# An antibody Fv against a RelE/ParE family toxin

The binder covers a helical face of its target, along with neighbouring loops and short stretches of strand, where charged and polar side chains lie among hydrophobic ones. That target is a type II toxin-antitoxin system RelE/ParE family toxin from Actinomycetes.

Target sequence: MANDDPVTRPTKKSEYTIRFASAGARKGWRDLVATIRNPMVDAWDFLTKTPIAKTPMNYPLRGELQFIQRAGKSHERWQHKPTVQGDARIWFYVDGQDVFLEQVHTHHPNATK

Starting Fv: VH: QVQLQESGPGLVKPSETLSLTCTVSGFSVSRSQWHWVRQAPGKGLEWLGVIRPEGDTHYNTPFTSRLTISVDTSKNQFSLKLSSVTAADTAVYYCARIDYSAFDHWGQGTLVTVSS VL: EIVLTQSPDFQSVTPKEKVTITCRASQSVLSYLHWYQQKPDQSPKLLIKHISELASGIPSRFSGSGSGTDFTLTINSLEAEDAATYYCQQSYLYPLTFGQGTKLEIK

Backbone model:
């Protein structure tokens, strides 16, 4: 038993659970939290409540980036930008009540040029 | 230092098209989202729409059939066209940039009057 | 569409007094609530972003608070230059919307 462990933030049953879909997404998320903490808290709150709402920060990708294949299923790829003009991008998809972070970019990815 | 400047005719006849340009300096138009906001005389602020660097747009519901926002990266400009104008479209028109999620830079505004 | 309702619409205030302006959203806007100041014949100017973060160059007498649907802009010790119209604005969902504005005048 570790009495000094941080108390994790619970979510309501109606909220989404954010999960890492790759080791790269895990590293990118950690790096963004270390550098742009407040925007990342806002991103968490957004993604746990309305991950598929279209906003200045959150929208589906188009073209060859539109879909991702994982475990035999096709998923619509979404982008969340913690700040609109910043280089950070979170690429994710929703499956049921889960938000899967596919890629978390700390710099502008070349594929979205 | 980022600056935005609206330009265009100050007088437009009813039923014609209102056309404005926002010139951006100190920042690349291809690196952010660009918005138009207007304010009728003595009234509050009304968001019109946005264009993203990829060319995608989103327009406020009353304007979806009349509004076009476009970007010209070679001139570092973005533009607004509002067709079939009436006196209700008389307003000061602002261009604005979003940073984080707030409008951190605004143009000076340009009054457009719709009158015969 | 998220409607933002400000209170009051108008307030006449003595210098050095504390001013409170409220903004109520018709549904949660999370933390995507911002405040702007607009003086006559000028563009809006960002005061506070994300509920409580002061924009660059804004005096510390301005502060913001609130959460979800209920937000407050506070001016501690009003100065004459603060006479202006104040707007709240949400960037959580399209369409982006502004409150109707609160005009402050100096007695």

Every structure and every shift in binding described here is a computed prediction, unconfirmed by measurement. Binder residues are marked HC (heavy chain) or LC (light chain) and numbered sequentially along each chain; unmarked residues belong to the target. Each trial is made on, and compared with, the working design, meaning the best so far.

## The light chain and the target helix

Problem 1: LC S31 hydrogen-bonds to D42 on the helix. What does LC S31→R do?

Solution: Predicted binding is reduced, so serine stays. The arginine forms a salt bridge with D42, and HC S32 gains a hydrogen bond to Q85, so the contacts do not explain the loss. Confining a long, charged side chain may cost more than it returns.

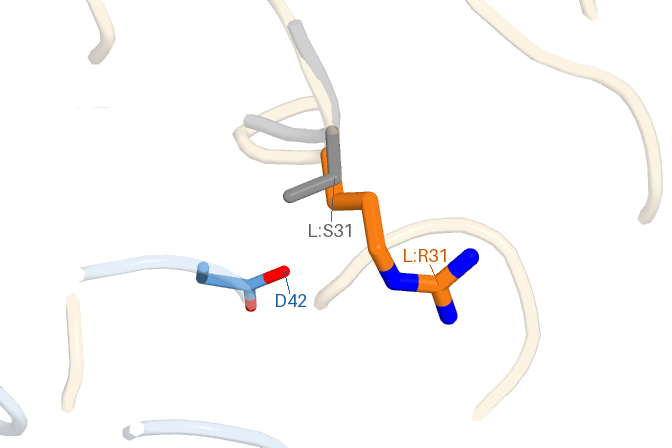
LC S31→R beside D42, with the old side chain gray, the new one orange and the target residue blue. Only one of the repeated predictions is pictured each time, with dashes for its possible hydrogen bonds; the description keeps to bonds found in a majority of the models.

Problem 2: LC Y32 rests against F46 and M57 and hydrogen-bonds to the backbone of D42. How does LC Y32→Q fare?

Solution: Computed binding goes down sharply, and the change is dropped. The variant cannot be placed reliably on the target. Glutamine can hydrogen-bond, but probably cannot replace a broad ring against two hydrophobic side chains.

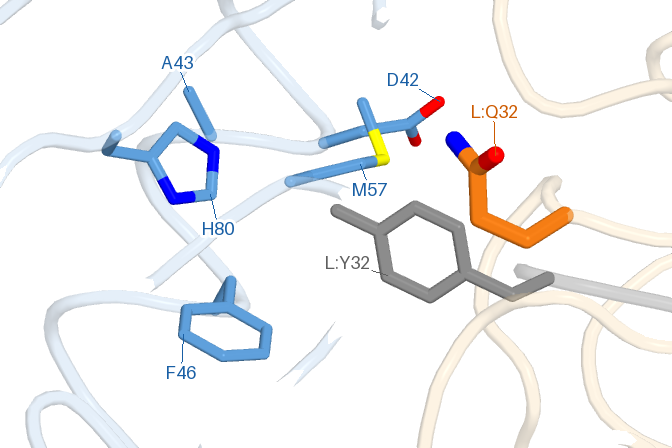
LC Y32→Q with target D42, A43, F46, M57 and H80.

Problem 3: LC Y92 lies against F46 and T50 and hydrogen-bonds to the latter. What follows from LC Y92→L?

Solution: Predicted binding is reduced, and tyrosine remains. The modelled pose is uncertain, but leucine has neither ring nor hydroxyl, and either loss could matter.

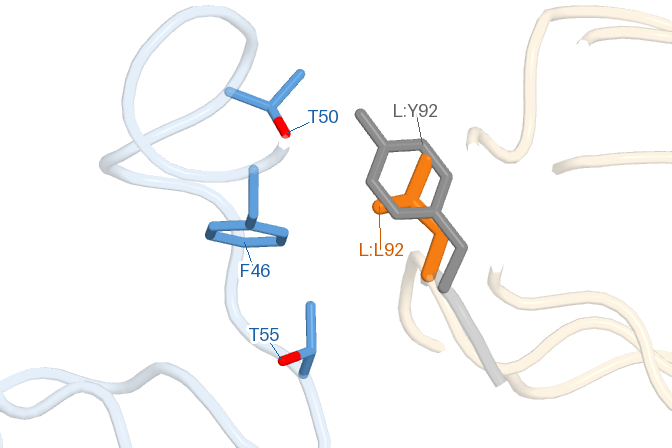
LC Y92→L near target F46, T50 and T55.

Problem 4: HC F27 touches Q85, while LC Y92 meets F46 and T50. What if HC F27→D and LC Y92→W come together?

Solution: Computed binding goes down a long way, and neither is kept. No dependable pose emerges. Aspartate removes a hydrophobic surface and tryptophan may fit poorly, but their effects cannot be separated.

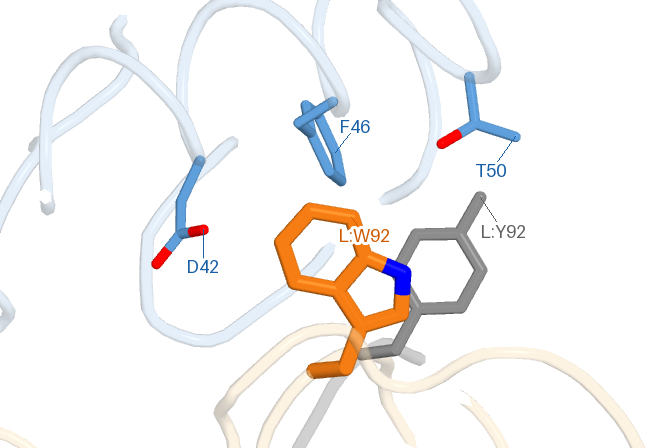
LC Y92→W with target D42, F46 and T50.

Problem 5: LC Y92→F keeps the ring that meets F46 and removes only the hydroxyl. What is the effect?

Solution: Predicted binding is greatly reduced, so the working design stands. Although the variant's contacts are uncertain, the change isolates the hydroxyl, suggesting that its hydrogen bond to T50 helps seat the light chain.

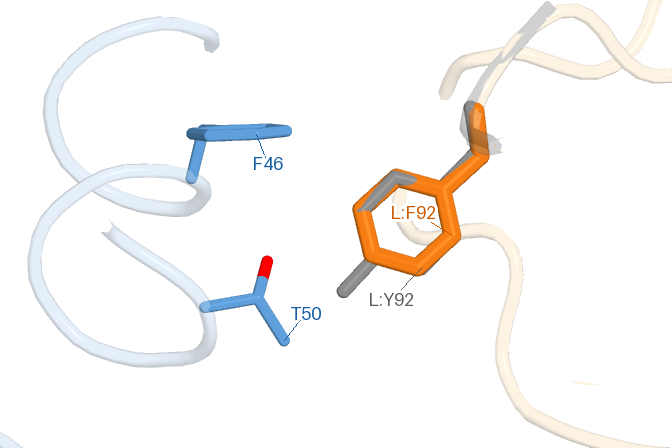
LC Y92→F beside target F46 and T50.

## The heavy chain and the target loops

Problem 6: HC R31 forms a salt bridge with D87, and HC R97 leans on Q85. What comes of HC R31→S with HC R97→S?

Solution: Predicted binding is improved, and both changes enter the working design. HC S31 only grazes Q85, and HC S97 makes no lasting target contact. Nearby, however, HC S32 gains a hydrogen bond to Q85, and the backbone of HC D99 bonds to the backbones of V84 and Q85. Less bulk or positive charge may let the loops settle together, though neither change can be credited alone.

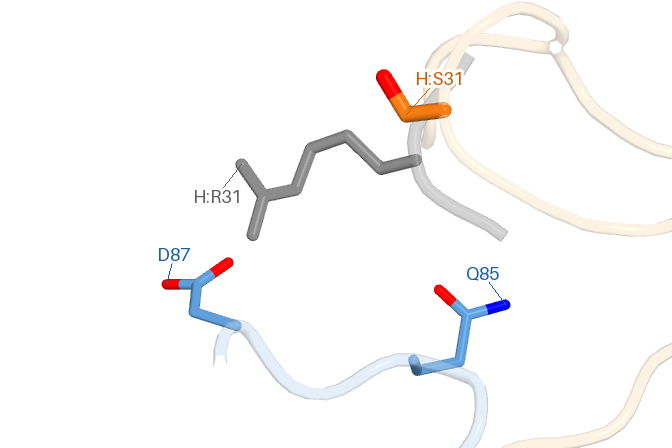
HC R31→S with target Q85 and D87.

Problem 7: HC D99 now pairs its backbone with V84 and Q85 and also rests against Q85. How does HC D99→P perform?

Solution: Computed binding goes down steeply, and aspartate stays. Proline keeps the same contacts, and HC S32 adds packing with Q85, so the contacts offer no explanation. The lost charge or a restricted backbone may be responsible.

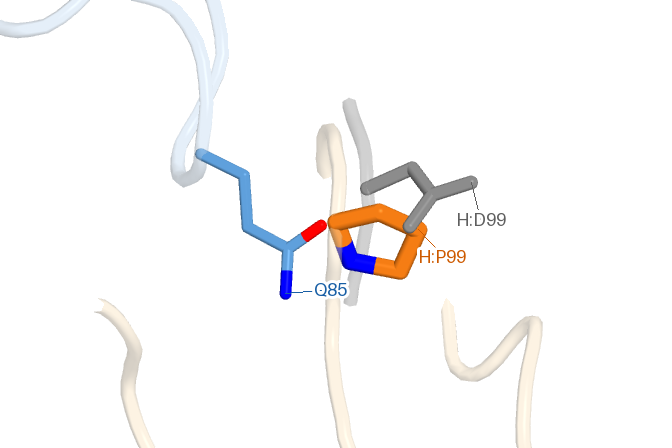
HC D99→P next to target Q85.

Problem 8: HC R52 lies against Y59 on a target strand. What happens with HC R52→M?

Solution: Computed binding goes up, and the change is carried forward. Methionine still meets Y59 and also reaches P56. A flexible, uncharged side chain probably suits these two rings better than an arginine with no salt bridge to the target.

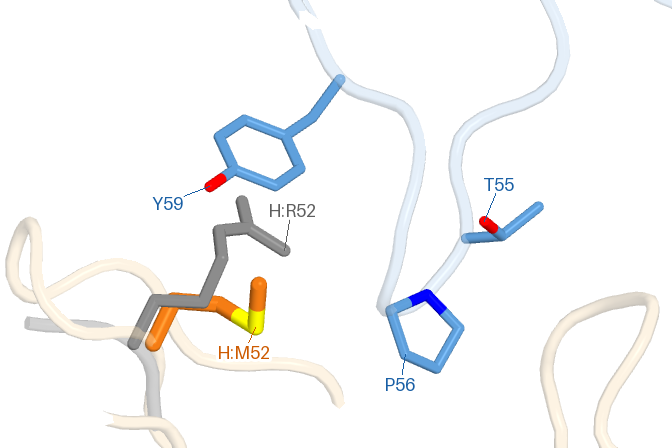
HC R52→M among target T55, P56 and Y59.

Problem 9: HC Y100 contacts P39 and T83, hydrogen-bonds to D42 and pairs its backbone with V84. LC Y92 touches F46 and bonds to T50. What do HC Y100→F and LC Y92→Q do together?

Solution: Predicted binding is strongly reduced, and both are discarded. The complex has no trustworthy pose. Losing both hydroxyls is a plausible cause, but earlier trials suggest that the light-chain change could be enough alone.

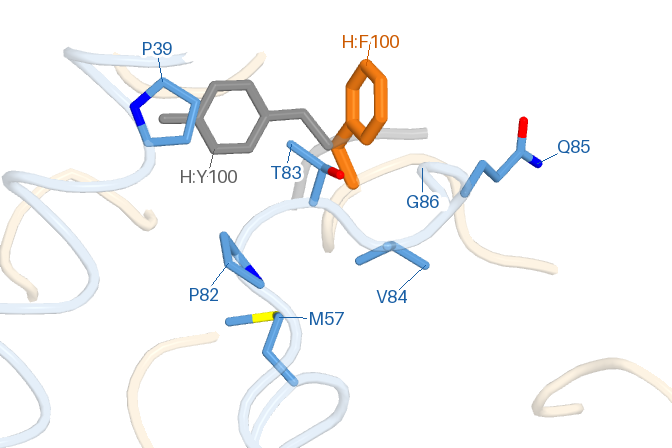
HC Y100→F with target residues including P39, M57, T83 and V84.

Problem 10: HC Q33 touches P56 and V84 and hydrogen-bonds to the P56 backbone. HC D99 bonds to the V84 and Q85 backbones and rests against Q85. What is the result of HC Q33→N with HC D99→N?

Solution: Computed binding goes down, and neither change is adopted. The hydrogen bonds survive, but HC N33 no longer reaches V84 and HC N99 loses its packing with Q85. New contacts from HC I98 to P56 and LC H50 to D42 apparently fail to compensate. Shorter reach, lost charge or both may contribute.

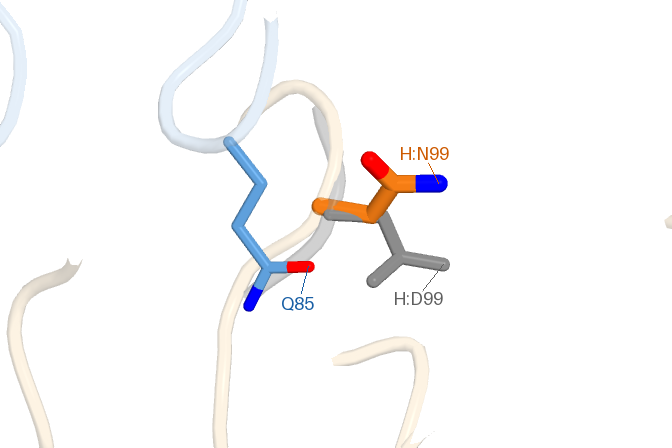
HC D99→N beside target Q85.

## The helix and its neighbouring loops

Problem 11: LC L30 sits against K49 on the helix. Where does LC L30→F lead?

Solution: Predicted binding is much reduced, so leucine is retained. Phenylalanine also touches K49, leaving the drop unexplained by contacts. Its larger, rigid ring may be harder to accommodate.

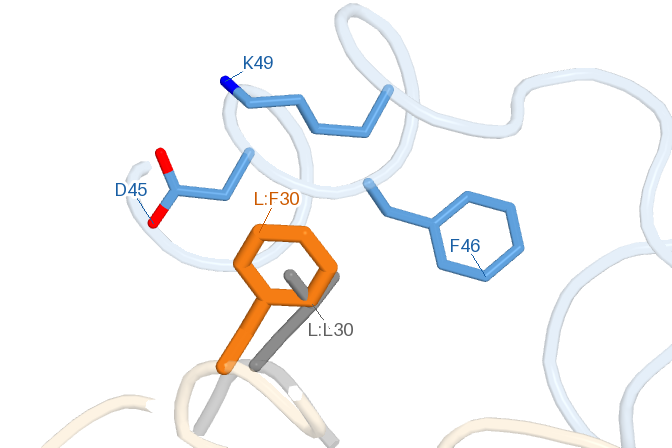
LC L30→F with target D45, F46 and K49.

Problem 12: HC Y100 engages P39, D42, T83 and V84, while LC Y94 covers K54, T55 and P56. What about HC Y100→I with LC Y94→A?

Solution: Computed binding goes down heavily, and both tyrosines stay. The variant's placement is unreliable. Removing two broad rings probably strips away packing surface, though the share due to each is unknown.

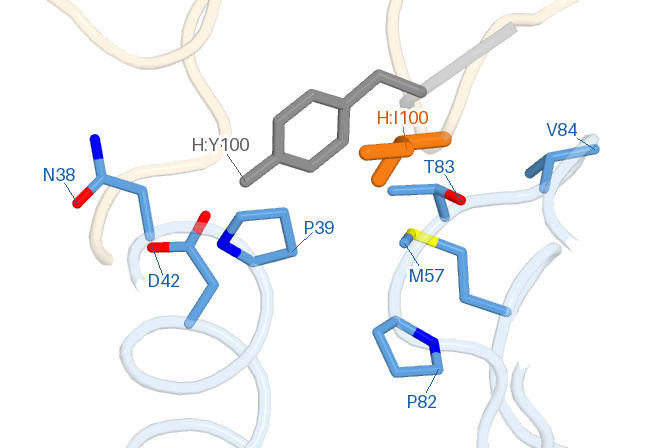
HC Y100→I, with the variant laid onto the earlier design's pose, near target P39, D42, T83 and V84.

Problem 13: HC S101 touches M57, and LC Y32 covers F46 and M57. How does the design respond to HC S101→W with LC Y32→A?

Solution: Predicted binding is reduced by a wide margin, and the pair is set aside. Tryptophan reaches F46 and M57, while alanine has no persistent target contact. HC I98 loses its backbone hydrogen bond to Q85, and HC D99 loses its bonds to V84 and Q85. Supplying the ring from the other chain may displace this heavy-chain loop.

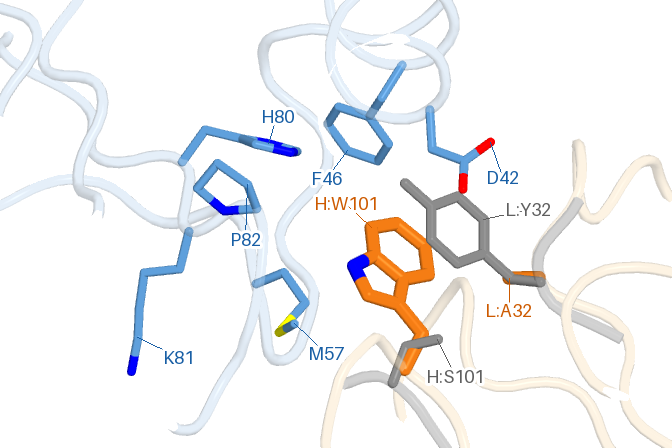
HC S101→W and LC Y32→A with target residues including D42, F46, M57 and H80.

Problem 14: LC Y92 still touches F46 and bonds to T50. What does LC Y92→L do now that the heavy chain has changed?

Solution: Computed binding goes down sharply, and tyrosine is kept. Leucine holds the F46 contact but loses the T50 bond, again pointing to the hydroxyl. LC H50 gains packing with D42, and LC E53 comes close to that same acid, which may add repulsion.

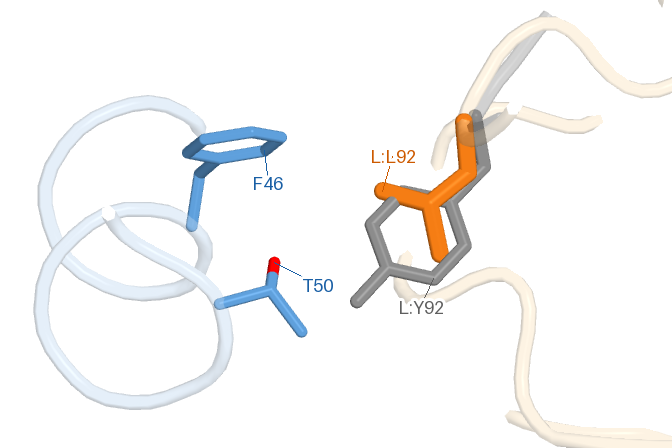
LC Y92→L beside target F46 and T50.

Problem 15: LC S31 retains its hydrogen bond to D42. What does LC S31→Y bring?

Solution: Predicted binding is greatly reduced, and serine remains. Tyrosine touches and hydrogen-bonds to D45 instead. LC H50 loses its bond to D42, and HC D56 its packing with R62. As with arginine, a large side chain here may unsettle the fit despite making contacts of its own.

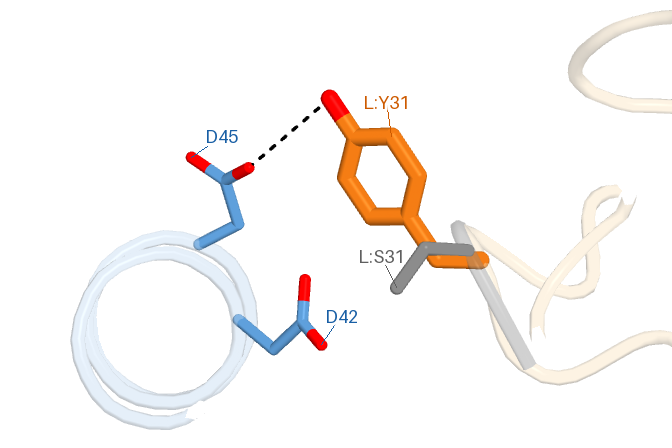
LC S31→Y with target D42 and D45.

## The whole interface

The best design carries HC R31→S, HC R97→S and HC R52→M. Its predicted binding is greatly improved over the start, and its interface is modelled with confidence.

Final Fv: VH: QVQLQESGPGLVKPSETLSLTCTVSGFSVSSSQWHWVRQAPGKGLEWLGVIMPEGDTHYNTPFTSRLTISVDTSKNQFSLKLSSVTAADTAVYYCASIDYSAFDHWGQGTLVTVSS VL: EIVLTQSPDFQSVTPKEKVTITCRASQSVLSYLHWYQQKPDQSPKLLIKHISELASGIPSRFSGSGSGTDFTLTINSLEAEDAATYYCQQSYLYPLTFGQGTKLEIK

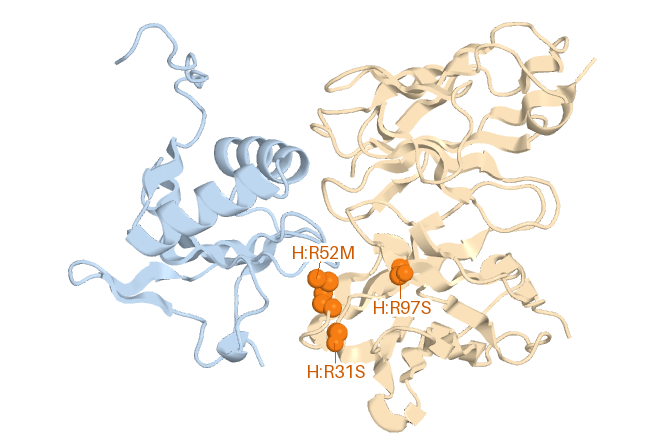
The final complex, with the target pale blue, the binder pale orange and the side chains that differ from the start as orange spheres.

Along the helix, the predictions favor tyrosine at LC 32 over F46 and M57, and tyrosine at LC 92, where the hydroxyl reaches T50. They prefer a small hydrogen-bonding serine at LC 31 beside D42, and leucine over phenylalanine at LC 30. HC Y100 and LC Y94 contact the target broadly and appear worth keeping, as does HC Q33, although each is changed only in combination.

On the heavy-chain side, the predictions favor a flexible hydrophobic residue at HC 52 against P56 and Y59. They also favor serines at HC 31 and HC 97, taken as a pair, with aspartate kept at HC 99 as its backbone meets V84 and Q85. They argue against proline at HC 99, bulk at LC 31 and replacing the interface tyrosines, and they show that an added salt bridge need not improve computed binding.